Scientist: The target is an OmpR/PhoB-type domain-containing protein.

Target sequence: MPRSELDEHWFYQCDDIIVDPHAHRLERAGRDRPLEPKAYAVLLTLLEQAGDVVDKTTLLDTAWGHRHVTPGVLAHAISQLRQALGDSALHPRYIATVHTIGYRFIGKVHRRPRFAPAWLRAPGDALIRP

Starting minibinder sequence: MSRRERRREERRREAEIRRQNYLRDLVERHPDPDSPEGRRLRKANDDAFFAVARTMIKLEAAAQ

This is the structural model for those sequences.
């Protein structure tokens, strides 16, 4: 899908976590949490399929493009994500390991429109008209 | 959240949306988006979006 369609539609919210695919940016508790580009790509893939297990091959293909990479690159990306999300591998709140298969985003994810439709605007949202 | 407090947050959201719209226009009109000035405008626009998102979430939580 063209990137412009994604930029116009959605951001993800889970608890105090906000992820904007347009900005390639993650905030937690109102503070920016920098991520390496590959870790960010893994996060988006997990959020797009929240609740479902995403296997290691899919994650590697999406973020690293089927290149000859060691299995450790995915584990490193997941470790980075857990740190940014305030998560724990032992007692996960957001990213669960599904042993031998892959990873699953287990937080409750809301997909929210990036722009409110005109009918959702507050009554005082009218421009220069009385 | 009280009625007074909710009205204050709603006005804040309205102001934040107007600011984001203004910044988006500046980003779209900027002749060189990869220049230092263009990058600063994009960052300001992204910050403005996150402010709107935080206020929306706060208002929705208060309505539940």
């Amino acid at each position: 899908m063209p990137r412009s369609e994604l930029d116009e539609h959605w951001f993800y919210q889970c608890d105090d976590i906000i992820v904007d695919p347009h900005a390639h940016r993650l905030e937690r508790a109102g503070r920016d949490r920098p991520l390496e580009p590959k870790a960010y790509a893994v996060l988006l893939t997990l959020l797009e399929q929240a609740g479902d297990v995403v296997d290691k091959t899919t994650l590697l293909d999406t973020a690293w493009g089927h290149r000859h990479v060691t299995p450790g690159v995915l584990a490193h990306a997941i470790s980075q994500l857990r740190q940014a999300l305030g998560d724990s591998a032992l007692h996960p709140r957001y990213i669960a390991t599904v042993h031998t298969i892959g990873y699953r985003f287990i937080g409750k994810v809301h997909r929210r429109p990036r722009f409110a439709p005109a009918w959702l605007r507050a009554p005082g949202d009218a421009l220069i008209r009385p | 959240m009280s009625r007074r407090e909710r009205r204050r947050e709603e006005r804040r959201r309205e102001a934040e949306i107007r600011r984001q719209n203004y910044l988006r226009d500046l980003v779209e009109r900027h002749p060189d988006p990869d220049s230092p000035e263009g990058r600063r405008l994009r960052k300001a626009n992204d910050d403005a979006f996150f402010a709107v998102a935080r206020t929306m979430i706060k208002l929705e939580a208060a309505a539940q």

Colleague: All the structures and outcomes here are computed predictions, untested by experiment.

Scientist: What does Q20Y do in the binder's first helix?

Colleague: It is predicted to be highly advantageous. Glutamine only grazes the target's loop residue F115, whereas tyrosine lies against it and hydrogen-bonds to neighboring R114. A ring with a polar tip seems to suit this aromatic and charged pair. The binder shifts, and its E14 leaves target A122. This becomes the best design so far, on which further mutants build.

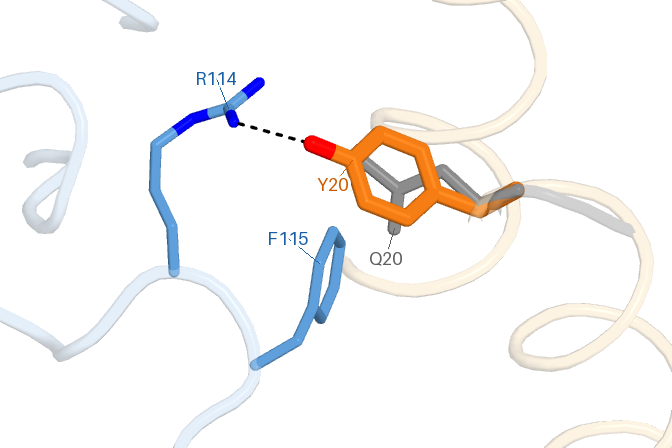
Q20Y beside target R114 and F115, with the old binder overlaid on the new pose, the old side chain gray, the new one orange and target residues blue. Dashes in these pictures mark polar contacts in a single prediction; only those that persist from model to model count as bonds in the text.

Scientist: And D47W/V52S, in the second helix?

Colleague: That mutant comes out far behind in the prediction. D47 had a salt bridge to target R25, which tryptophan cannot make, while V52 had no lasting contact. The mutant cannot be placed reliably, so neither substitution can be singled out.

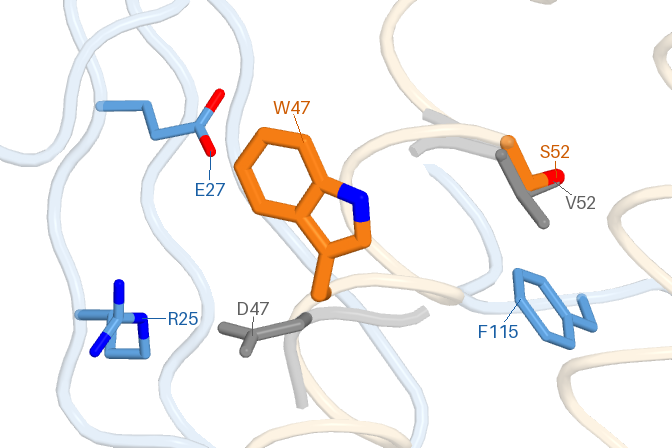
D47W/V52S with target R25, E27 and F115.

Scientist: What about D25L/A53V?

Colleague: It is predicted to be tolerated, without gain, so it is not kept. Binder position 25 stays off the target. Although the pose moves, valine at 53 meets the same target strand residues as alanine, F11 and I18.

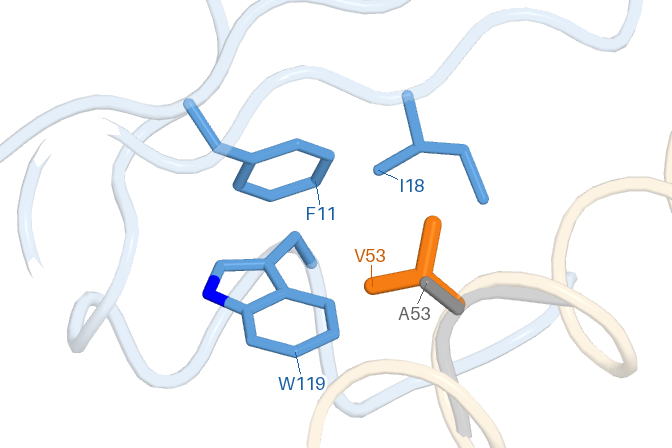
A53V with target F11, I18 and W119, the old binder overlaid on the new pose.

Scientist: Does E28D change anything?

Colleague: The prediction comes out about level. Neither acidic side chain engages the target consistently from this first-helix position, and the binder keeps E28.

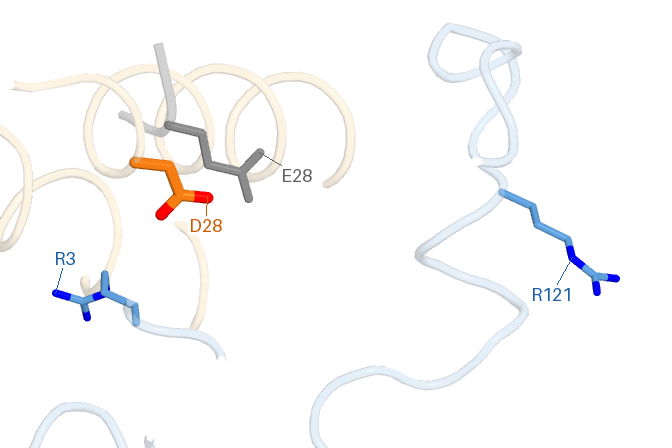
E28D with target R3 and R121.

Scientist: How does Y20I/A53I fare?

Colleague: It is predicted to destabilize the complex severely. Isoleucine at 20 loses tyrosine's hold on target R114 and F115, and the binder moves. At 53, isoleucine still meets target F11 and I18. Losing the ring is a plausible cause, though extra bulk at 53 may contribute.

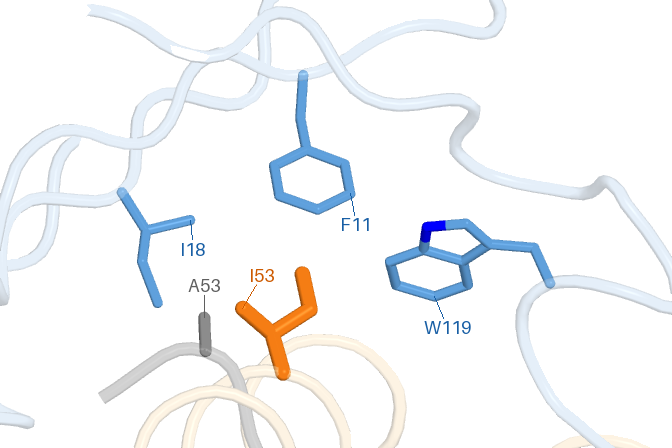
A53I with target F11, I18 and W119.

Scientist: And Y20A/E28D?

Colleague: This also falls far behind in the prediction. E28D alone was neutral, which points to Y20A. Alanine reaches neither R114 nor F115 on the target, and the pose changes, supporting the idea that tyrosine anchors the first helix to this loop.

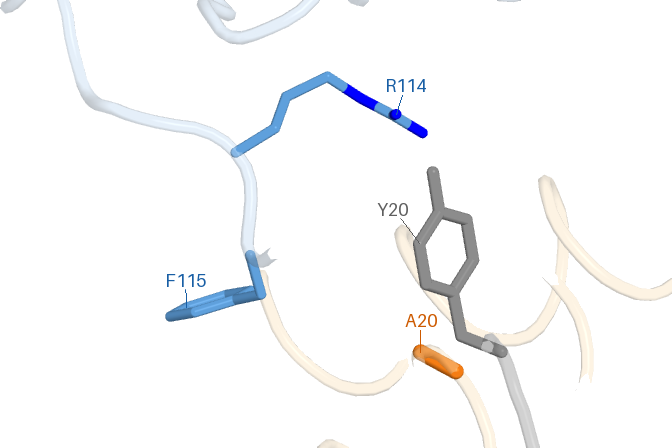
Y20A with target R114 and F115.

Scientist: What happens with F50Y/I57F in the second helix?

Colleague: The pair is predicted to be very damaging. F50 lay across target I18, D20, R25 and E27. Tyrosine leaves E27, reaches F11 and hydrogen-bonds to D20 and R114. At 57, phenylalanine adds target F11 and R112 to Q13 and I18. But the binder shifts, and target R114 loses its hydrogen bond to binder Y20 while pairing with binder D46. The new contacts may come at the cost of a better overall fit.

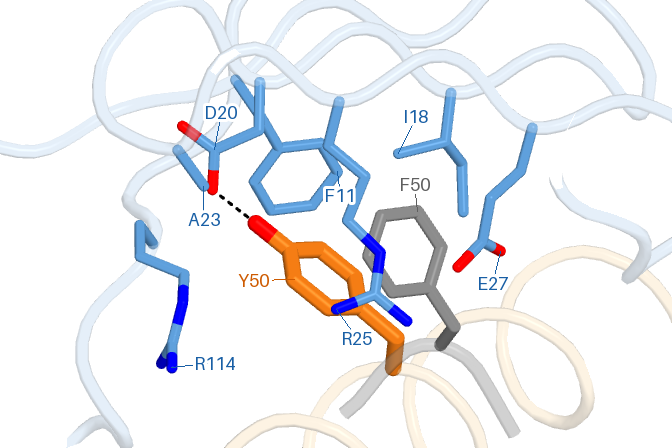
F50Y with target F11, I18, D20, A23, R25, E27 and R114.

Scientist: What about E14W/R29K in the first helix?

Colleague: It is predicted to be neutral and is set aside. Unlike glutamate, tryptophan at 14 rests against target R121, A122 and P123, while position 29 stays out of contact. Binder K43 also moves away from the like-charged target R25. These contacts don't explain the lack of gain.

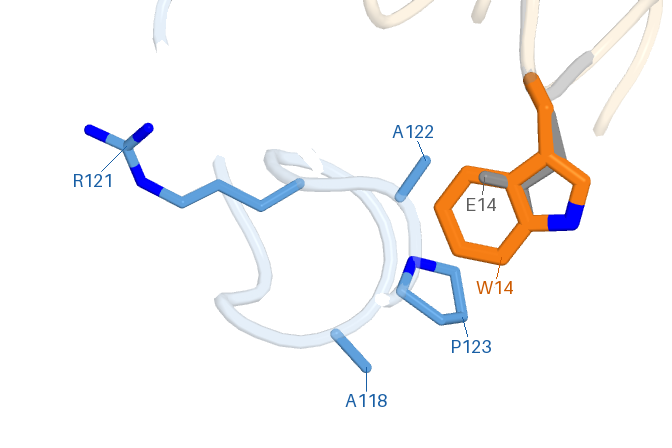
E14W with target A118, R121, A122 and P123, the old binder overlaid on the new pose.

Scientist: And F49L on its own?

Colleague: That is predicted to destabilize the complex greatly. From the second helix, leucine touches target F11, D20 and R114 just as phenylalanine does, but the pose changes. A flat ring probably fits among them better than a branched side chain.

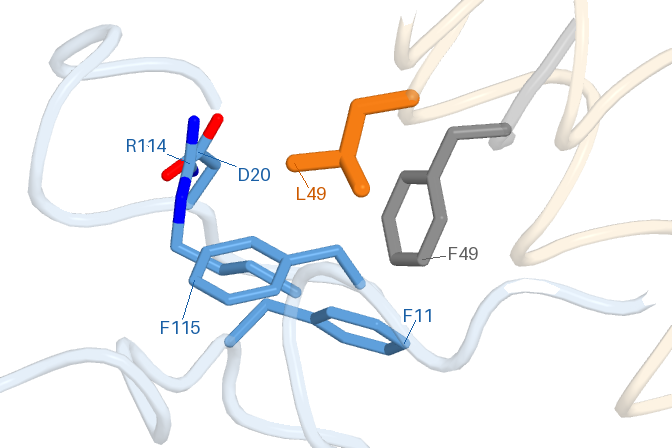
F49L with target F11, D20, R114 and F115.

Scientist: How does L26M/E60P compare?

Colleague: It comes out behind in the prediction. Position 26 remains off the interface. Proline removes E60's salt bridge to target R112 and only brushes target D16. As the binder shifts, its I57 reaches target D16 and its L59 reaches target A29. The lost charge pair and proline's tendency to disrupt helices could both matter.

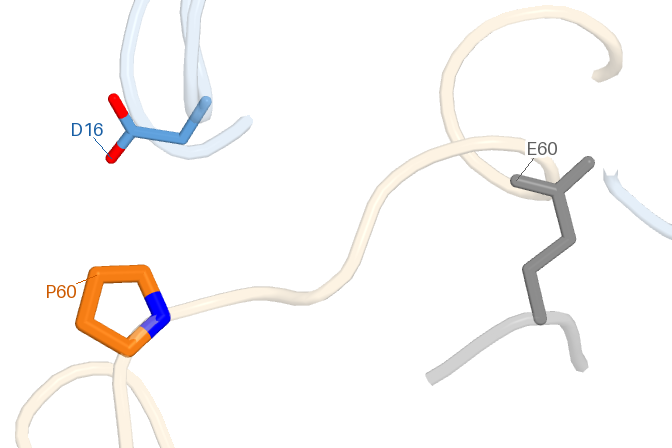
E60P with target D16, the old binder overlaid on the new pose.

Scientist: What does D25H/F49A do?

Colleague: It is predicted to be severely damaging, and no dependable pose emerges. Binder D25 had no regular partner, whereas F49 sat against target F11, D20 and R114. Given the leucine result, removing that ring is the likelier cause.

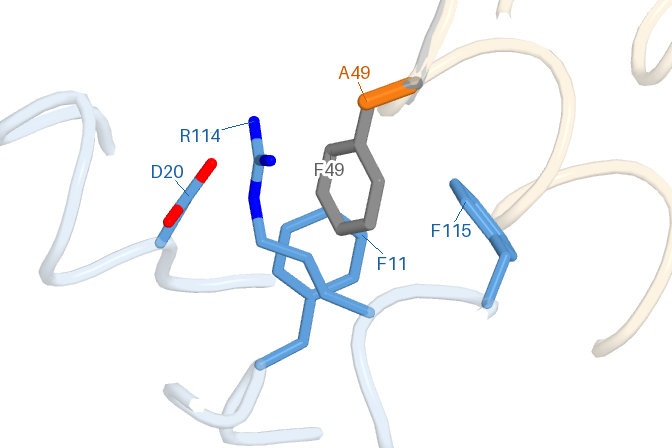
F49A with target F11, D20, R114 and F115.

Scientist: And F49H/V52A?

Colleague: This mutant comes out ahead in the prediction and becomes the best design so far. Histidine keeps a flat ring against target F11 and R114, leaves D20, and meets F115, hydrogen-bonding to its backbone. In the shifted pose, binder A52 and I17 also settle against F115. The smaller alanine may let that loop approach, but the two substitutions' effects cannot be separated.

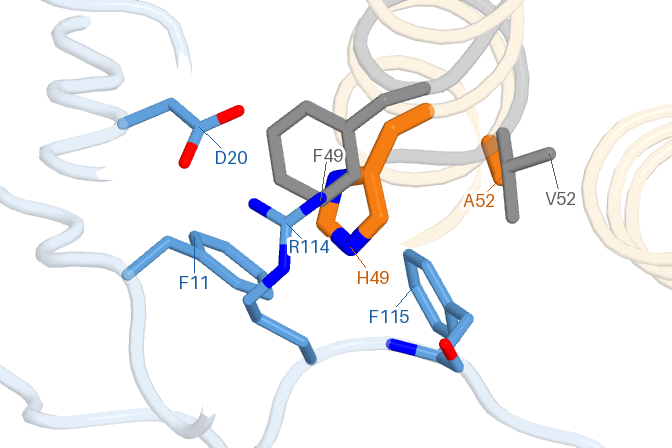
F49H/V52A with target F11, D20, R114 and F115.

Scientist: What about R13L/R24F in the first helix?

Colleague: It is predicted to stabilize the complex, so both substitutions join the best design so far. Arginine at 24 only skimmed target A116 and P117, while phenylalanine nestles against P117 and L120. Position 13 goes from no contact to a light touch on target F115. Nonpolar side chains plausibly suit this greasy stretch better, though neither substitution appears alone.

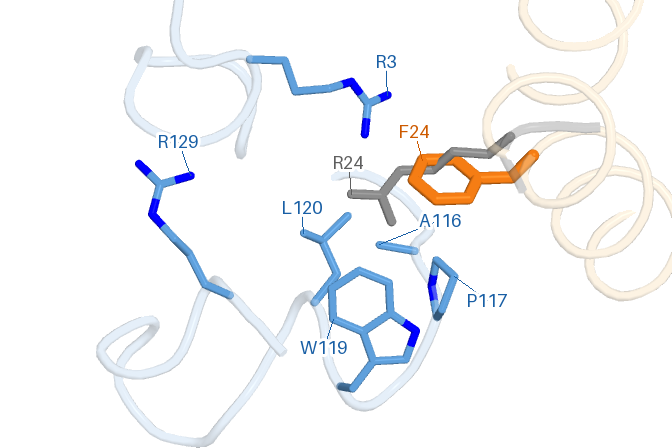
R24F with target R3, A116, P117, W119, L120 and R129.

Scientist: How does D47T/E60K do?

Colleague: It lands far behind in the prediction. Threonine trades the salt bridge to target R25 for a hydrogen bond, and lysine puts a positive charge beside target R112, formerly E60's partner. These arginines appear to favor acidic neighbors.

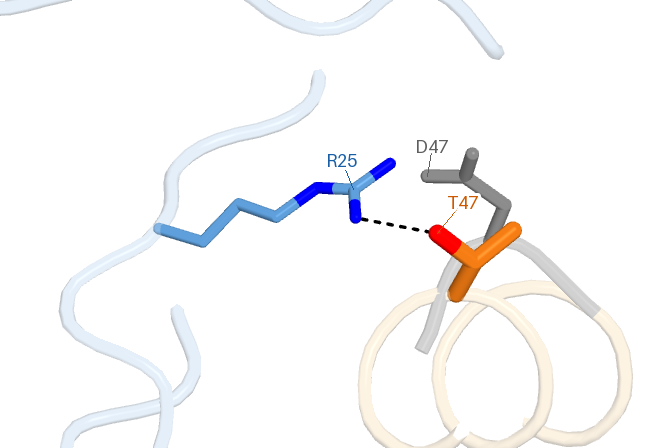
D47T with target R25.

Scientist: And A52R/M56E?

Colleague: That is predicted to be strongly destabilizing. A52 rested on target F115, and M56 on both F11 and F115. Arginine merely grazes those rings, and glutamate loses them. The pose shifts, and despite new contacts elsewhere, binder I17 and H49 lose F115 too. Charged side chains seem poorly suited to this aromatic patch.

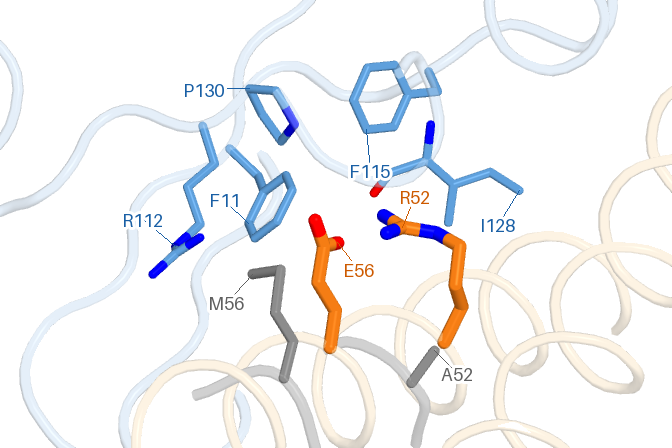
A52R/M56E with target F11, R112, F115, I128 and P130.

Scientist: What happens with I17V/H49M?

Colleague: The prediction puts it far behind. Valine preserves position 17's contact with target F115. Methionine touches target F11, D20 and F115, but lacks histidine's contact with R114 and its backbone hydrogen bond. Those losses are the more likely explanation.

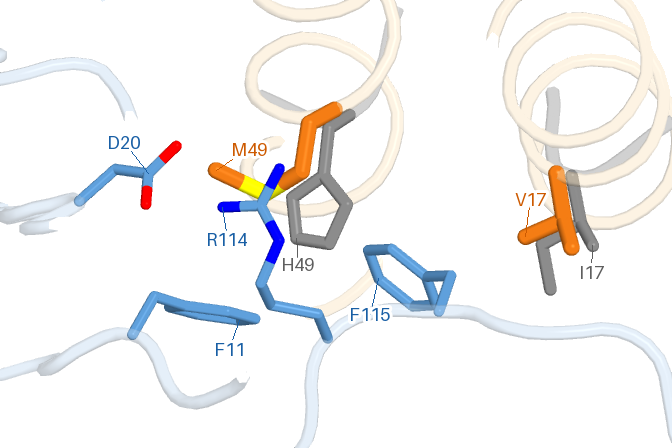
I17V/H49M with target F11, D20, R114 and F115.

Scientist: What about E28D/A53F?

Colleague: It is predicted to do heavy damage. Aspartate at 28 just brushes target R3, and was tolerated earlier. Where A53 touched only target F11, phenylalanine also reaches I18, R112 and F115. Binder F50 gains contact with target F11, but binder M56 loses it, suggesting that the large ring crowds an already filled space.

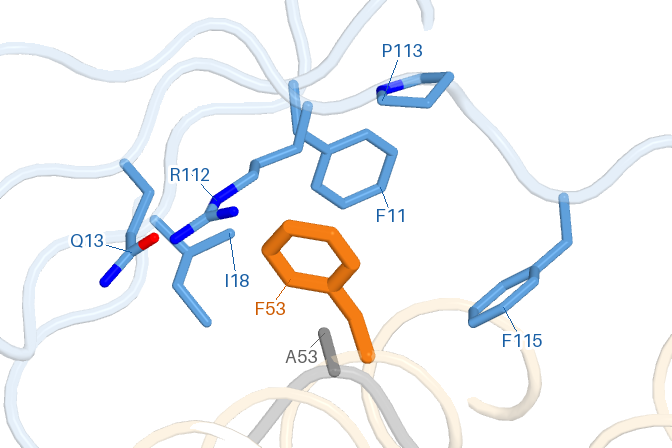
A53F with target F11, Q13, I18, R112, P113 and F115.

Scientist: And I17V/E28D together?

Colleague: They are predicted to be tolerated, with no advantage, and are not kept. Valine still meets target F115, and aspartate scarcely reaches target M1. This implicates H49M and A53F in the two preceding setbacks.

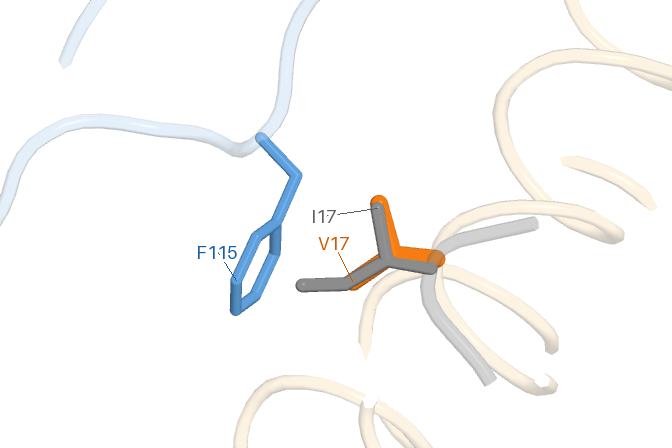
I17V with target F115.

Scientist: How does K43A/H49N fare?

Colleague: It comes out far behind in the prediction, with no trustworthy placement. Alanine removes a positive charge near target R25, which might be expected to help. Asparagine removes the ring that lay against target F11, R114 and F115. Polarity alone may not suffice at 49, though the blame remains uncertain.

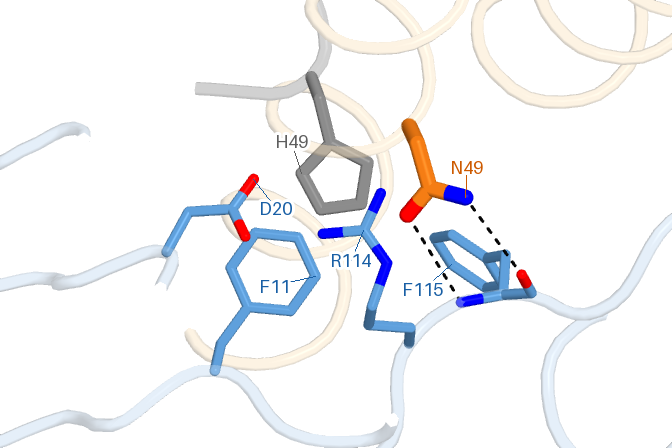
H49N with target F11, D20, R114 and F115.

Scientist: Which design is best overall?

Colleague: The one carrying R13L/Q20Y/R24F/F49H/V52A. It comes out far ahead of the start, with a confidently predicted interface.

Final sequence: MSRRERRREERRLEAEIRRYNYLFDLVERHPDPDSPEGRRLRKANDDAHFAAARTMIKLEAAAQ

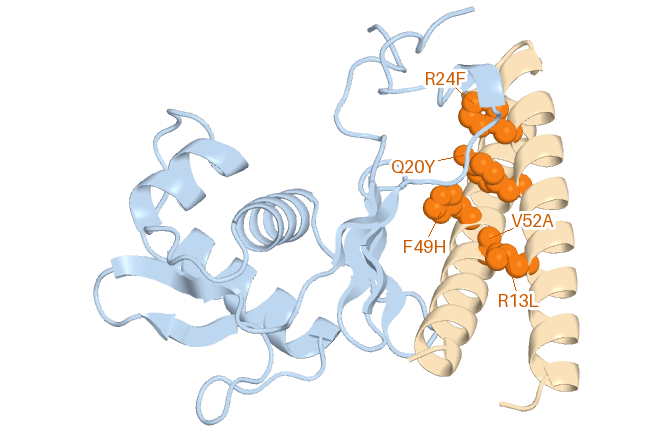
The final complex, with the target pale blue, the binder pale orange and side chains that differ from the start as orange spheres.

Scientist: So what does this target want from a binder?

Colleague: The predictions favor surrounding the target's F115 and neighboring nonpolar residues. On the binder's first helix, that means tyrosine at 20 and isoleucine or valine at 17 against F115, with phenylalanine at 24 against target P117 and L120. In the final design, Y20 keeps its ring contact but not its earlier hydrogen bond.

On the second helix, they favor a flat ring at 49, with histidine also bonding to the target backbone, small residues at 52 and 53, and nonpolar M56 across target F11 and F115. Binder F50 and I57 cover the strand surface around target I18, while acidic D47 and E60 pair with target R25 and R112, and binder R54 pairs with target E27.

They disfavor mutants that remove the rings at 20 or 49, put a bulky ring at 53, charge 52 and 56 together, enlarge 50 and 57 together, or give up the acidic salt bridges. Extra contacts alone do not ensure a better prediction.